A binder for this site on the TNase-like domain-containing protein from Neisseriaceae had to solve a problem of mixed chemistry. The target's strands and loops placed greasy valine and isoleucine side chains among acids, arginines and histidines, so covering a nonpolar patch also meant accommodating its polar neighbors.

The target sequence: MIQKMKLTLLASMILLNACVAPEHTVPHTSSQSTTNHRESYTATVIKIADGDTITVQDNHGVTHKIRLAYIDAPETKQNYGSDSKDGLTKLISGKPVRVNVRDIDRYQREVALIEADGRDVNYRQVELGNAWHYTQYAKNQLAEDYQRYQAAMAKAKEKKLGLWSFARPQAPWDYRKQQRSKKTTSTEE

The starting binder, a 64-residue minibinder: MSLTDEQLDALLERLEAMSPEERAKLPNVRMAIPMIADGNPAPAALLRLPDGTIVRRKRKPRAQ

Co-folded model of the target and the binder:
């Protein structure tokens, strides 16, 4: 059952990906929505773990672990890690947020686009230099939003905002790789 | 294209029977079960299906 469904959907997705190449036009338009179902809800932030990880409670008292979609913030022990967390706190603490679930990761966290005050919080973290826009985390991002996040990151770099004020900022995915190498054989990832 | 309710319920039951490590190895299916107060699982789960669709499914009541 799952295998038959997987083969049918995978073939469709492969053909779409194989036909889509970076051209001079936008790869996706907002008028060509997929049949993907999306889950969204309003919630209150109850914990901010770092610059891209939070815990929220929805209007039914249910607690959700959230990973901000498309971005990667410095780890807590990295340069700018605590500042990235503080930046996220200023954007969302004490406010209702809209959680738009985009994926579920292998750690069983909800990977989501967060809105506060009608603004894209994930984007704002990149725009302020509090997080990287990371291609590996943006595979299902709409092409228009992908370009907008890239432009925001480029501008933050040019203006040396946040993490970009360091002479040699280390990407969080490189930091995590370095830490695994120092710990011996990999136990994760 | 769409799974029936019975198919989604069966998928959820099978996923719940797996360990987190077993679920992590699945290539195209993911599950998150949010929590209610103090560590009890919520009565609904979120499923990420192979086509990328996110669905909310009611969990089977009170399996031990």
């Amino acid at each position: 059952m799952i295998q038959k469904m997987k083969l049918t959907l995978l073939a469709s997705m492969i053909l779409l990906n194989a036909c889509v190449a970076p051209e001079h036009t936008v790869p996706h338009t907002s008028s060509q929505s997929t049949t993907n179902h999306r889950e969204s809800y309003t919630a209150t932030v109850i914990k901010i773990a770092d610059g891209d990880t939070i815990t929220v409670q929805d209007n039914h008292g249910v607690t959700h672990k959230i990973r901000l979609a498309y971005i990667d913030a410095p780890e807590t022990k990295q340069n700018y890690g605590s500042d990235s967390k503080d930046g996220l706190t200023k954007l969302i603490s004490g406010k209702p947020v809209r959680v738009n679930v985009r994926d579920i990761d292998r750690y069983q966290r909800e990977v989501a686009l967060i809105e506060a005050d009608g603004r894209d919080v994930n984007y704002r973290q990149v725009e302020l230099g509090n997080a990287w826009h990371y291609t590996q985390y943006a595979k299902n991002q709409l092409a228009e939003d992908y370009q907008r996040y890239q432009a925001a990151m480029a501008k933050a770099k040019e203006k040396k905002l946040g993490l970009w004020s360091f002479a040699r900022p280390q990407a969080p995915w490189d930091y995590r790789k370095q830490q695994r190498s120092k710990k011996t054989t990999s136990t994760e990832e | 294209m769409s799974l029936t309710d019975e198919q989604l319920d069966a998928l959820l039951e099978r996923l719940e029977a797996m360990s987190p490590e077993e679920r992590a190895k699945l290539p195209n299916v993911r599950m998150a079960i949010p929590m209610i107060a103090d560590g009890n699982p919520a009565p609904a789960a979120l499923l990420r299906l192979p086509d990328g669709t996110i669905v909310r499914r009611k969990r089977k009541p009170r399996a031990q």

Every structure and outcome described here was computed, and no affinity was measured. Each mutant was compared with the template, meaning the best design up to that point.

At the start, binder R30, A32, R48 and I54 gathered around target I104, and R48 formed a salt bridge with target D103. Nearby, binder P34 rested on target V62 and H64, while the backbone of binder M35 hydrogen-bonded to that of target T63.

The first mutant combined A to I at position 32, M to E at 35, I to D at 36 and I to V at 54, and the modelled interaction got stronger. On the first strand, I32 kept alanine's contact with target I104 and also reached Q108 and R109. On the third, V54 still covered target V101, D103 and I104 but released E39 and R102. In the loop, E35 retained the backbone bond and D36 remained peripheral. The binder shifted, adding hydrogen bonds from its R30 and A37 to the backbones of target I104 and G61, respectively. No substitution could be credited alone, and all four entered the template.

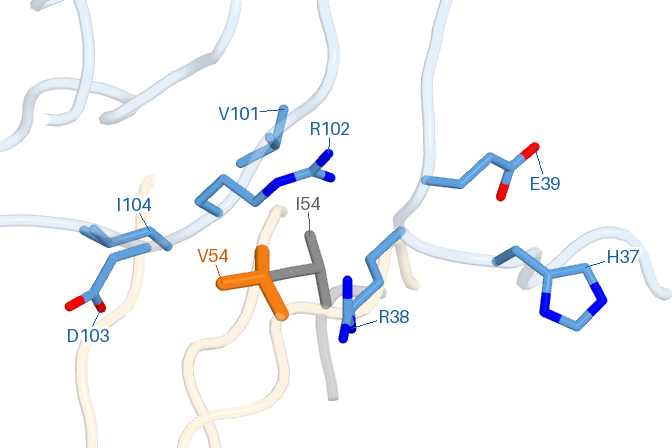
I to V at position 54 near target V101, D103 and I104, with the old side chain gray, the new one orange and target residues blue. Here and below, any dashes link polar atoms that lie close in one sampled model; some don't hold up in repeat predictions, and the text doesn't count them.

With V to L at position 54, the modelled interaction stayed about the same. Leucine kept valine's partners and added target R102, while binder R56 gained a salt bridge with target E110. The patch apparently tolerated another branched hydrocarbon without rewarding it, and valine stayed.

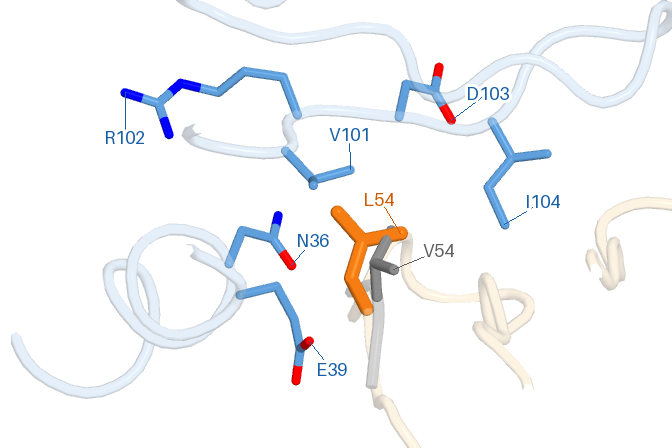
V to L at position 54, with target V101, R102, D103 and I104.

Pairing E to L at position 35 with R to A at 48 weakened the modelled interaction. The backbone bond at 35 survived, but alanine on the second strand could not replace arginine's salt bridge to target D103. Binder R30 took over that pairing, while I32 lost target R109 and V54 lost target I104. Removing R48 was the likelier cause, although the substitutions were not separated.

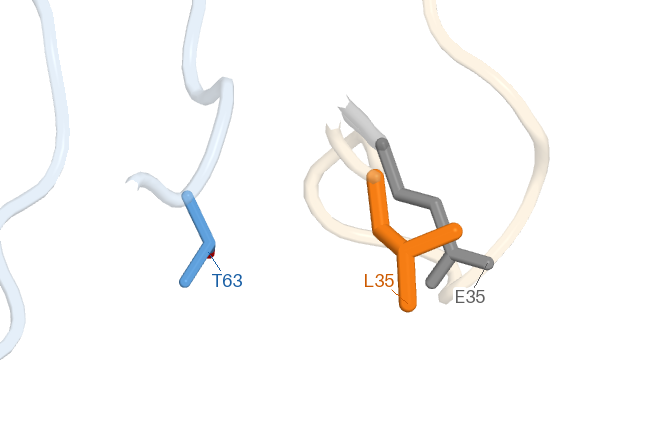
E to L at position 35, beside target T63.

L to Y at position 46 also gave a weaker modelled interaction. Leucine on the second strand had lain against target E110, whereas tyrosine met E39 and H64 in a shifted pose. The larger, rigid ring probably fitted this space less well.

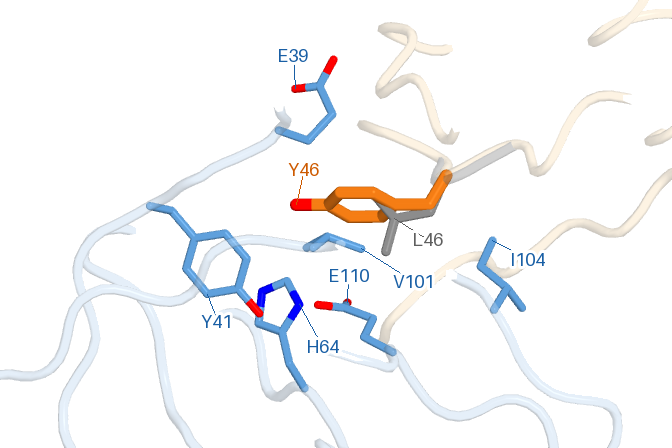
L to Y at position 46, among target E39, H64 and E110.

The next mutant carried P to L at position 34, T to Q at 53, V to D at 55 and R to H at 56. Its modelled interaction was far weaker, with no reliable binding arrangement. Of the replaced residues, only P34 had made firm contact, against target V62 and H64. Losing that rigid loop residue could have hurt, as could placing aspartate, a poor strand former, in the third strand.

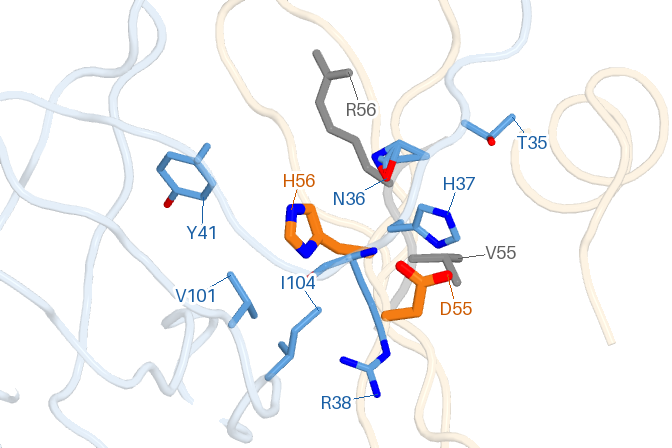
R to H at position 56 and V to D at 55, overlaid on the earlier pose near target N36, H37 and R38.

G to F at position 52 was enough to weaken the modelled interaction greatly and leave the pose uncertain. Glycine, at the start of the third strand, had only grazed target R102, so lost contacts explained little. It may have allowed a backbone turn that phenylalanine could not easily adopt.

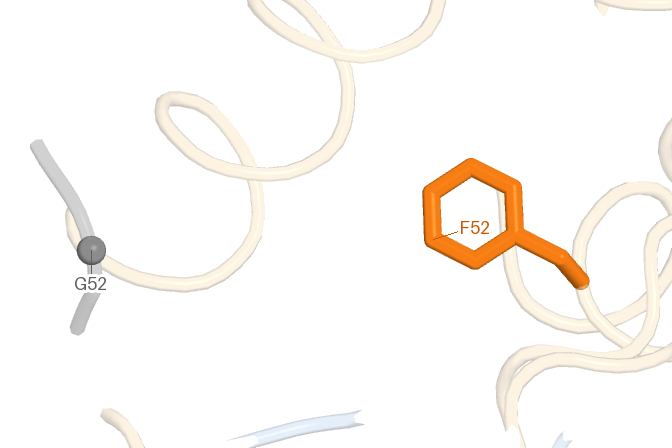
G to F at position 52, overlaid on the earlier pose, with no target residue near enough to draw.

A to S at position 37 together with A to Y at 44 strengthened the modelled interaction. In the loop, S37 gave up alanine's backbone bond to target G61. On the second strand, however, A44 had lacked a steady partner, and Y44 now lay against target H64 and hydrogen-bonded to both H64 and D58. A ring tipped with a hydroxyl suited such a mixed surface and plausibly drove the gain, though it was not tested alone. Both substitutions were carried forward.

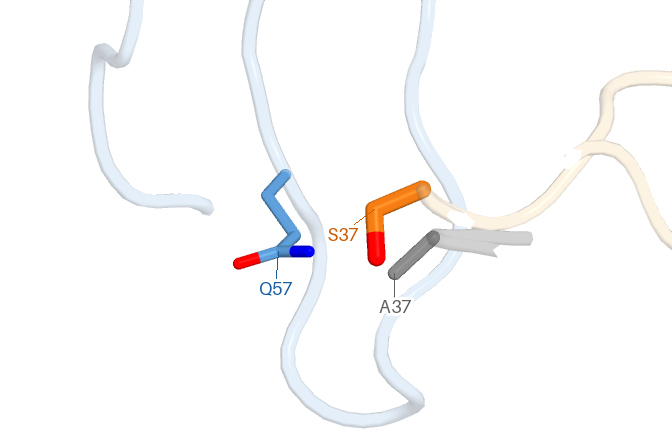
A to S at position 37, near target Q57.

After T to H at position 53, the modelled interaction was essentially unchanged. Threonine on the third strand had brushed target N36 and H37, while histidine leaned on N36 and hydrogen-bonded to it. A bond on an exposed loop may do little more than replace one to water. The template kept threonine.

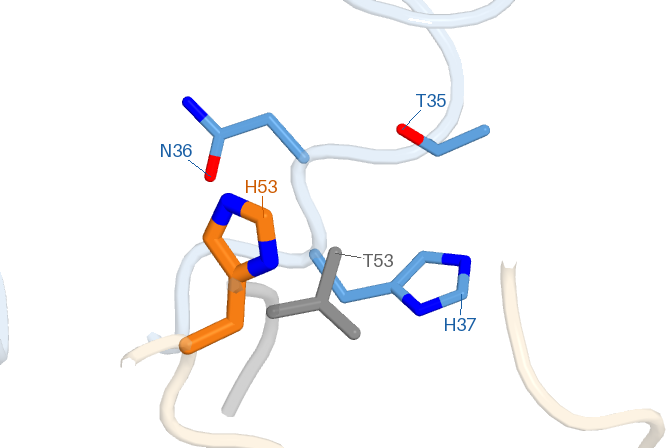
T to H at position 53, with target T35, N36 and H37.

The modelled interaction became much weaker with V to H at position 54. In the current template, valine covered target V101, D103 and I104, and its backbone bonded to that of target E39. Histidine kept only V101 of these, turning toward target R102 and bonding to its backbone. Binder M31 also lost its bond to target Q108. A polar ring seemed poorly matched to the space between the target's valine and isoleucine.

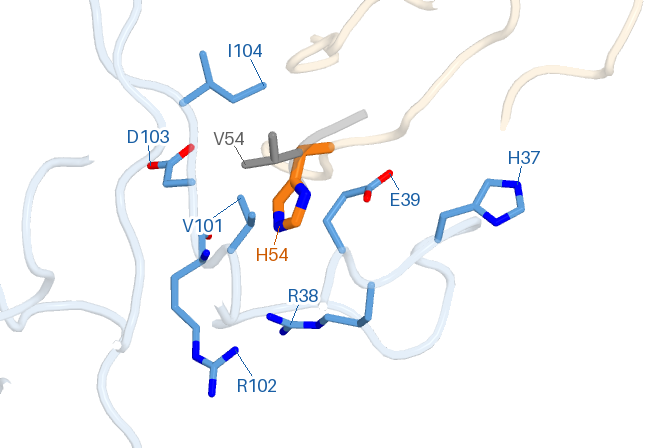
V to H at position 54, with target E39, V101, R102 and I104.

Q to D at position 7 plus A to R at 10 made no appreciable difference to the modelled interaction. Neither position in the binder's first helix held a steady target contact before or after, which was consistent with their tolerating new charges. Neither substitution was kept.

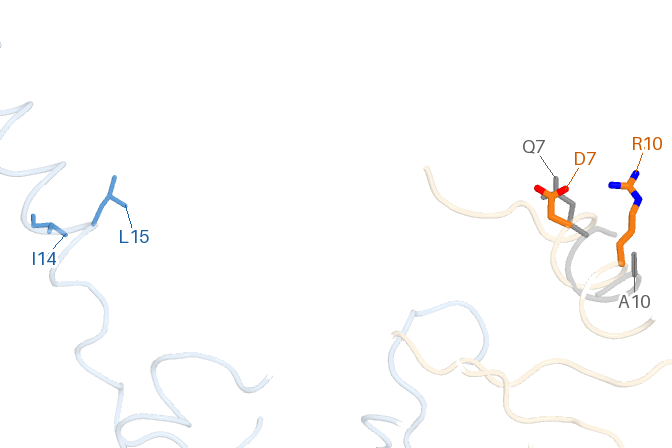
Q to D at position 7 and A to R at 10, near target I14 and L15.

Combining A to L at position 10, S to T at 37, L to F at 47 and R to A at 56 left the modelled interaction far weaker. Position 10 still had no steady partner, and 37 and 47 remained marginal. The clearest change was on the third strand, where R56 had by now formed a salt bridge with target E39, and alanine merely skimmed target H37. The missing charge pair was a reasonable suspect, but was not isolated.

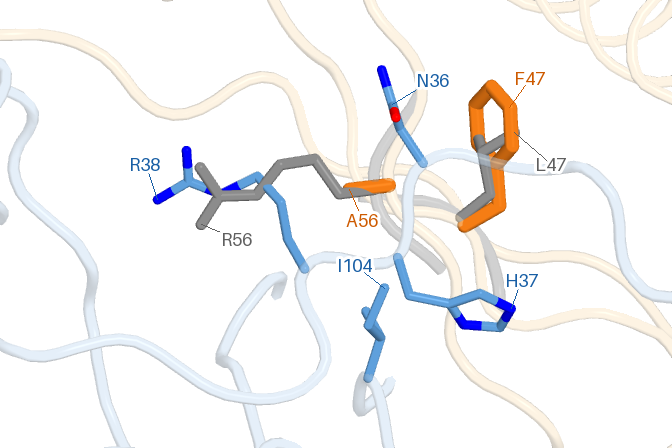
R to A at position 56 and L to F at 47, with target H37, R38 and I104.

Another mutant brought together L to H at position 11, N to T at 28, L to Y at 46 and V to A at 54. The modelled interaction weakened sharply, and no dependable pose emerged. Binder L11 and N28 had made no steady target contacts, but L46 had covered target E39 and E110. Tyrosine there had already been unfavorable, and alanine at 54 probably left the V101 and I104 patch underfilled.

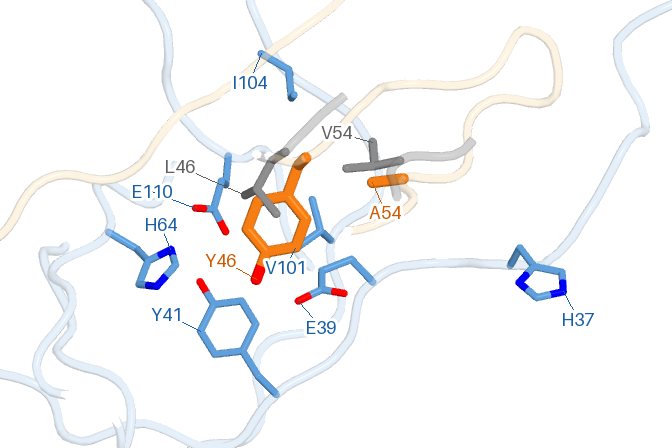
V to A at position 54 and L to Y at 46, overlaid on the earlier pose with target E39, V101, I104 and E110.

D to F at position 51 produced a stronger modelled interaction. Neither residue at this loop position touched the target steadily, so direct contacts did not explain the result. The pose moved, and binder L3 gained a backbone hydrogen bond to target N36, suggesting an indirect effect. F51 joined the template.

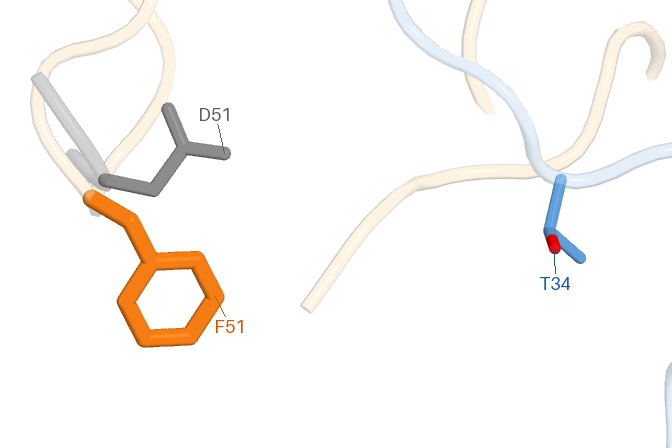
D to F at position 51, near target T34.

With L to M at position 26 and V to L at 29, the modelled interaction got weaker. These residues in the loop before the first strand had no stable target partners in either version. The pose shifted, but the contacts offered no reason for the decline.

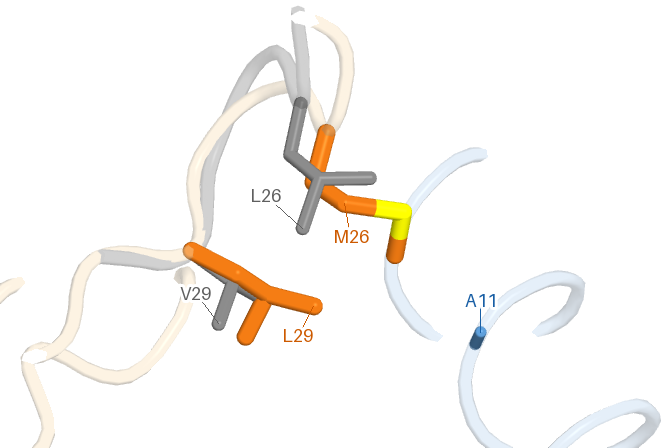
L to M at position 26 and V to L at 29, near target A11.

L to P at position 3 alongside L to F at 8 caused a large weakening of the modelled interaction. The backbone bond from binder L3 to target N36 disappeared, as did the contacts of binder positions 8 and 55 with N36. Proline restricts the backbone and lacks an amide hydrogen, while phenylalanine adds bulk to the helix. Either could have disturbed this edge of the interface.

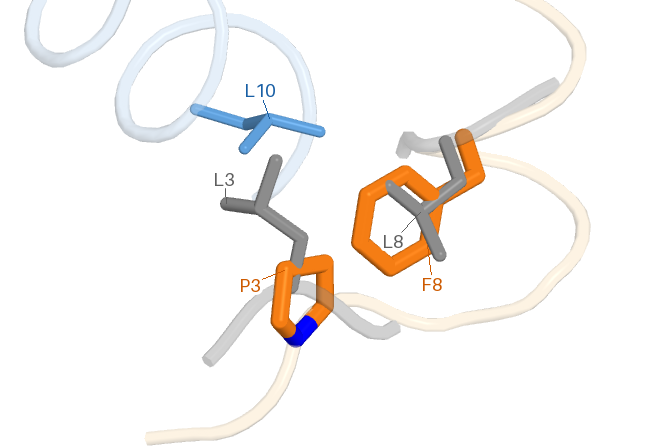
L to P at position 3 and L to F at 8, near target L10.

V to M at position 54 weakened the modelled interaction. Methionine kept valine's packing partners and added target E39 and R102, but the backbone bond from position 54 to E39 was gone, and binder L3 and V55 let go of target N36. The long, unbranched chain touched more residues yet apparently seated the strand less well.

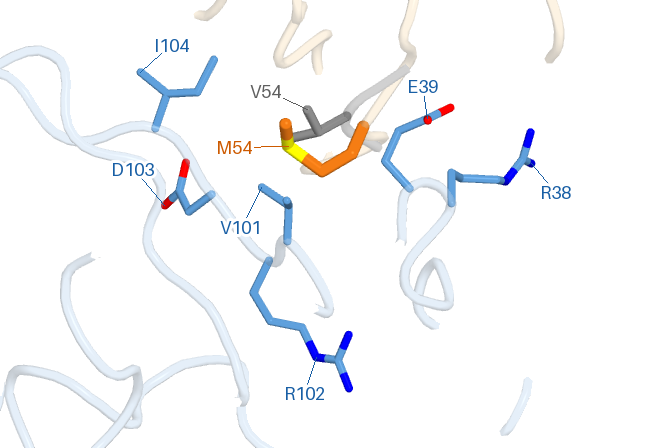
V to M at position 54, with target E39, V101, D103 and I104.

For M to Q at position 31, the modelled interaction was much weaker. Methionine on the first strand had made a backbone hydrogen bond to target Q108, which glutamine hardly reached. Binder L3 and V55 again lost target N36. Because glutamine has the same backbone groups, the nonpolar side chain may have served to hold the strand in position.

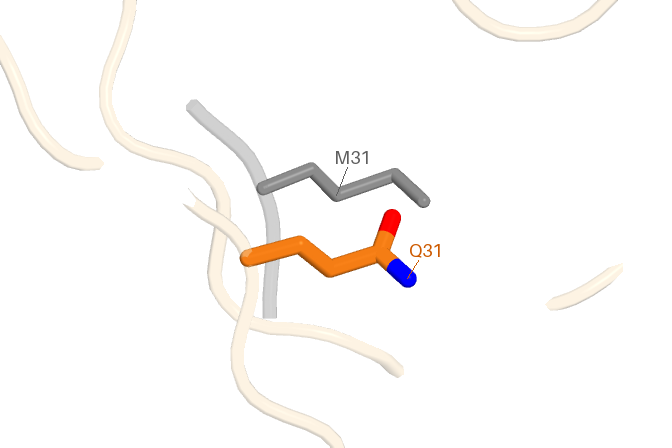
M to Q at position 31, with no target residue near enough to draw.

A mutant with R to K at position 30, P to A at 34, E to Y at 35 and S to R at 37 had a far weaker modelled interaction and no trustworthy pose. R30 had bonded to the backbone of target I104 and lain along D105 and R106. Lysine preserved the charge but lacked arginine's flat, hydrogen-bonding guanidinium group. The other substitutions altered the loop facing target V62, T63 and H64, so the cause could not be narrowed down.

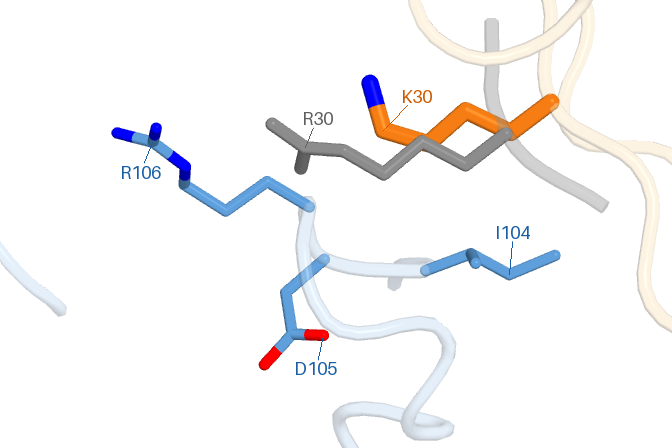
R to K at position 30, with target I104, D105 and R106.

The best design overall was the template containing I32, E35, D36, S37, Y44, F51 and V54. Its interface was confidently predicted, and its modelled interaction was far stronger than that of the starting binder.

Its sequence: MSLTDEQLDALLERLEAMSPEERAKLPNVRMIIPEDSDGNPAPYALLRLPFGTVVRRKRKPRAQ

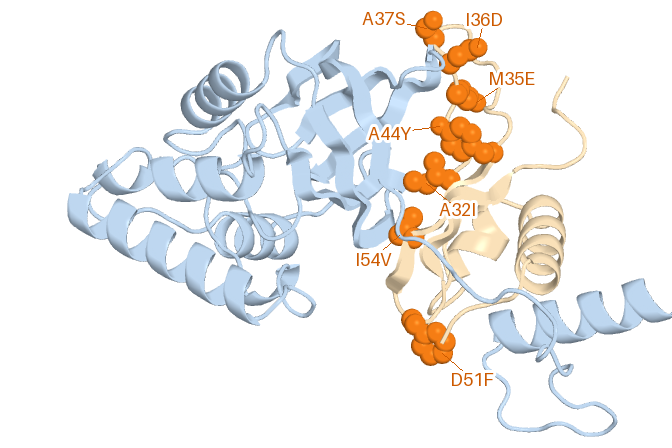
The whole final complex, with the target pale blue, the binder pale orange and side chains that differ from the start as orange spheres.

Taken together, the predictions favored a binder that surrounded target I104 and V101 with well-fitted side chains. Position 54 suited a branched hydrocarbon, valine or leucine, and position 46 suited leucine. Less directly, since their evidence came from combined substitutions, the models supported isoleucine at 32, arginine at 30 for the target backbone, and arginines at 48 and 56 for target D103 and E39. Around target V62 and H64, the preferred designs offered proline at 34, a backbone bond from 35 to target T63, and tyrosine at 44 reaching target D58.

The predictions also favored M31, G52 and F51, perhaps for their effects on the binder's shape, along with an intact N-terminal contact with target N36. They argued for avoiding histidine or methionine at 54, tyrosine at 46, glutamine at 31 and phenylalanine at 52. At this site, extra contacts alone were a poor guide to a stronger modelled interaction.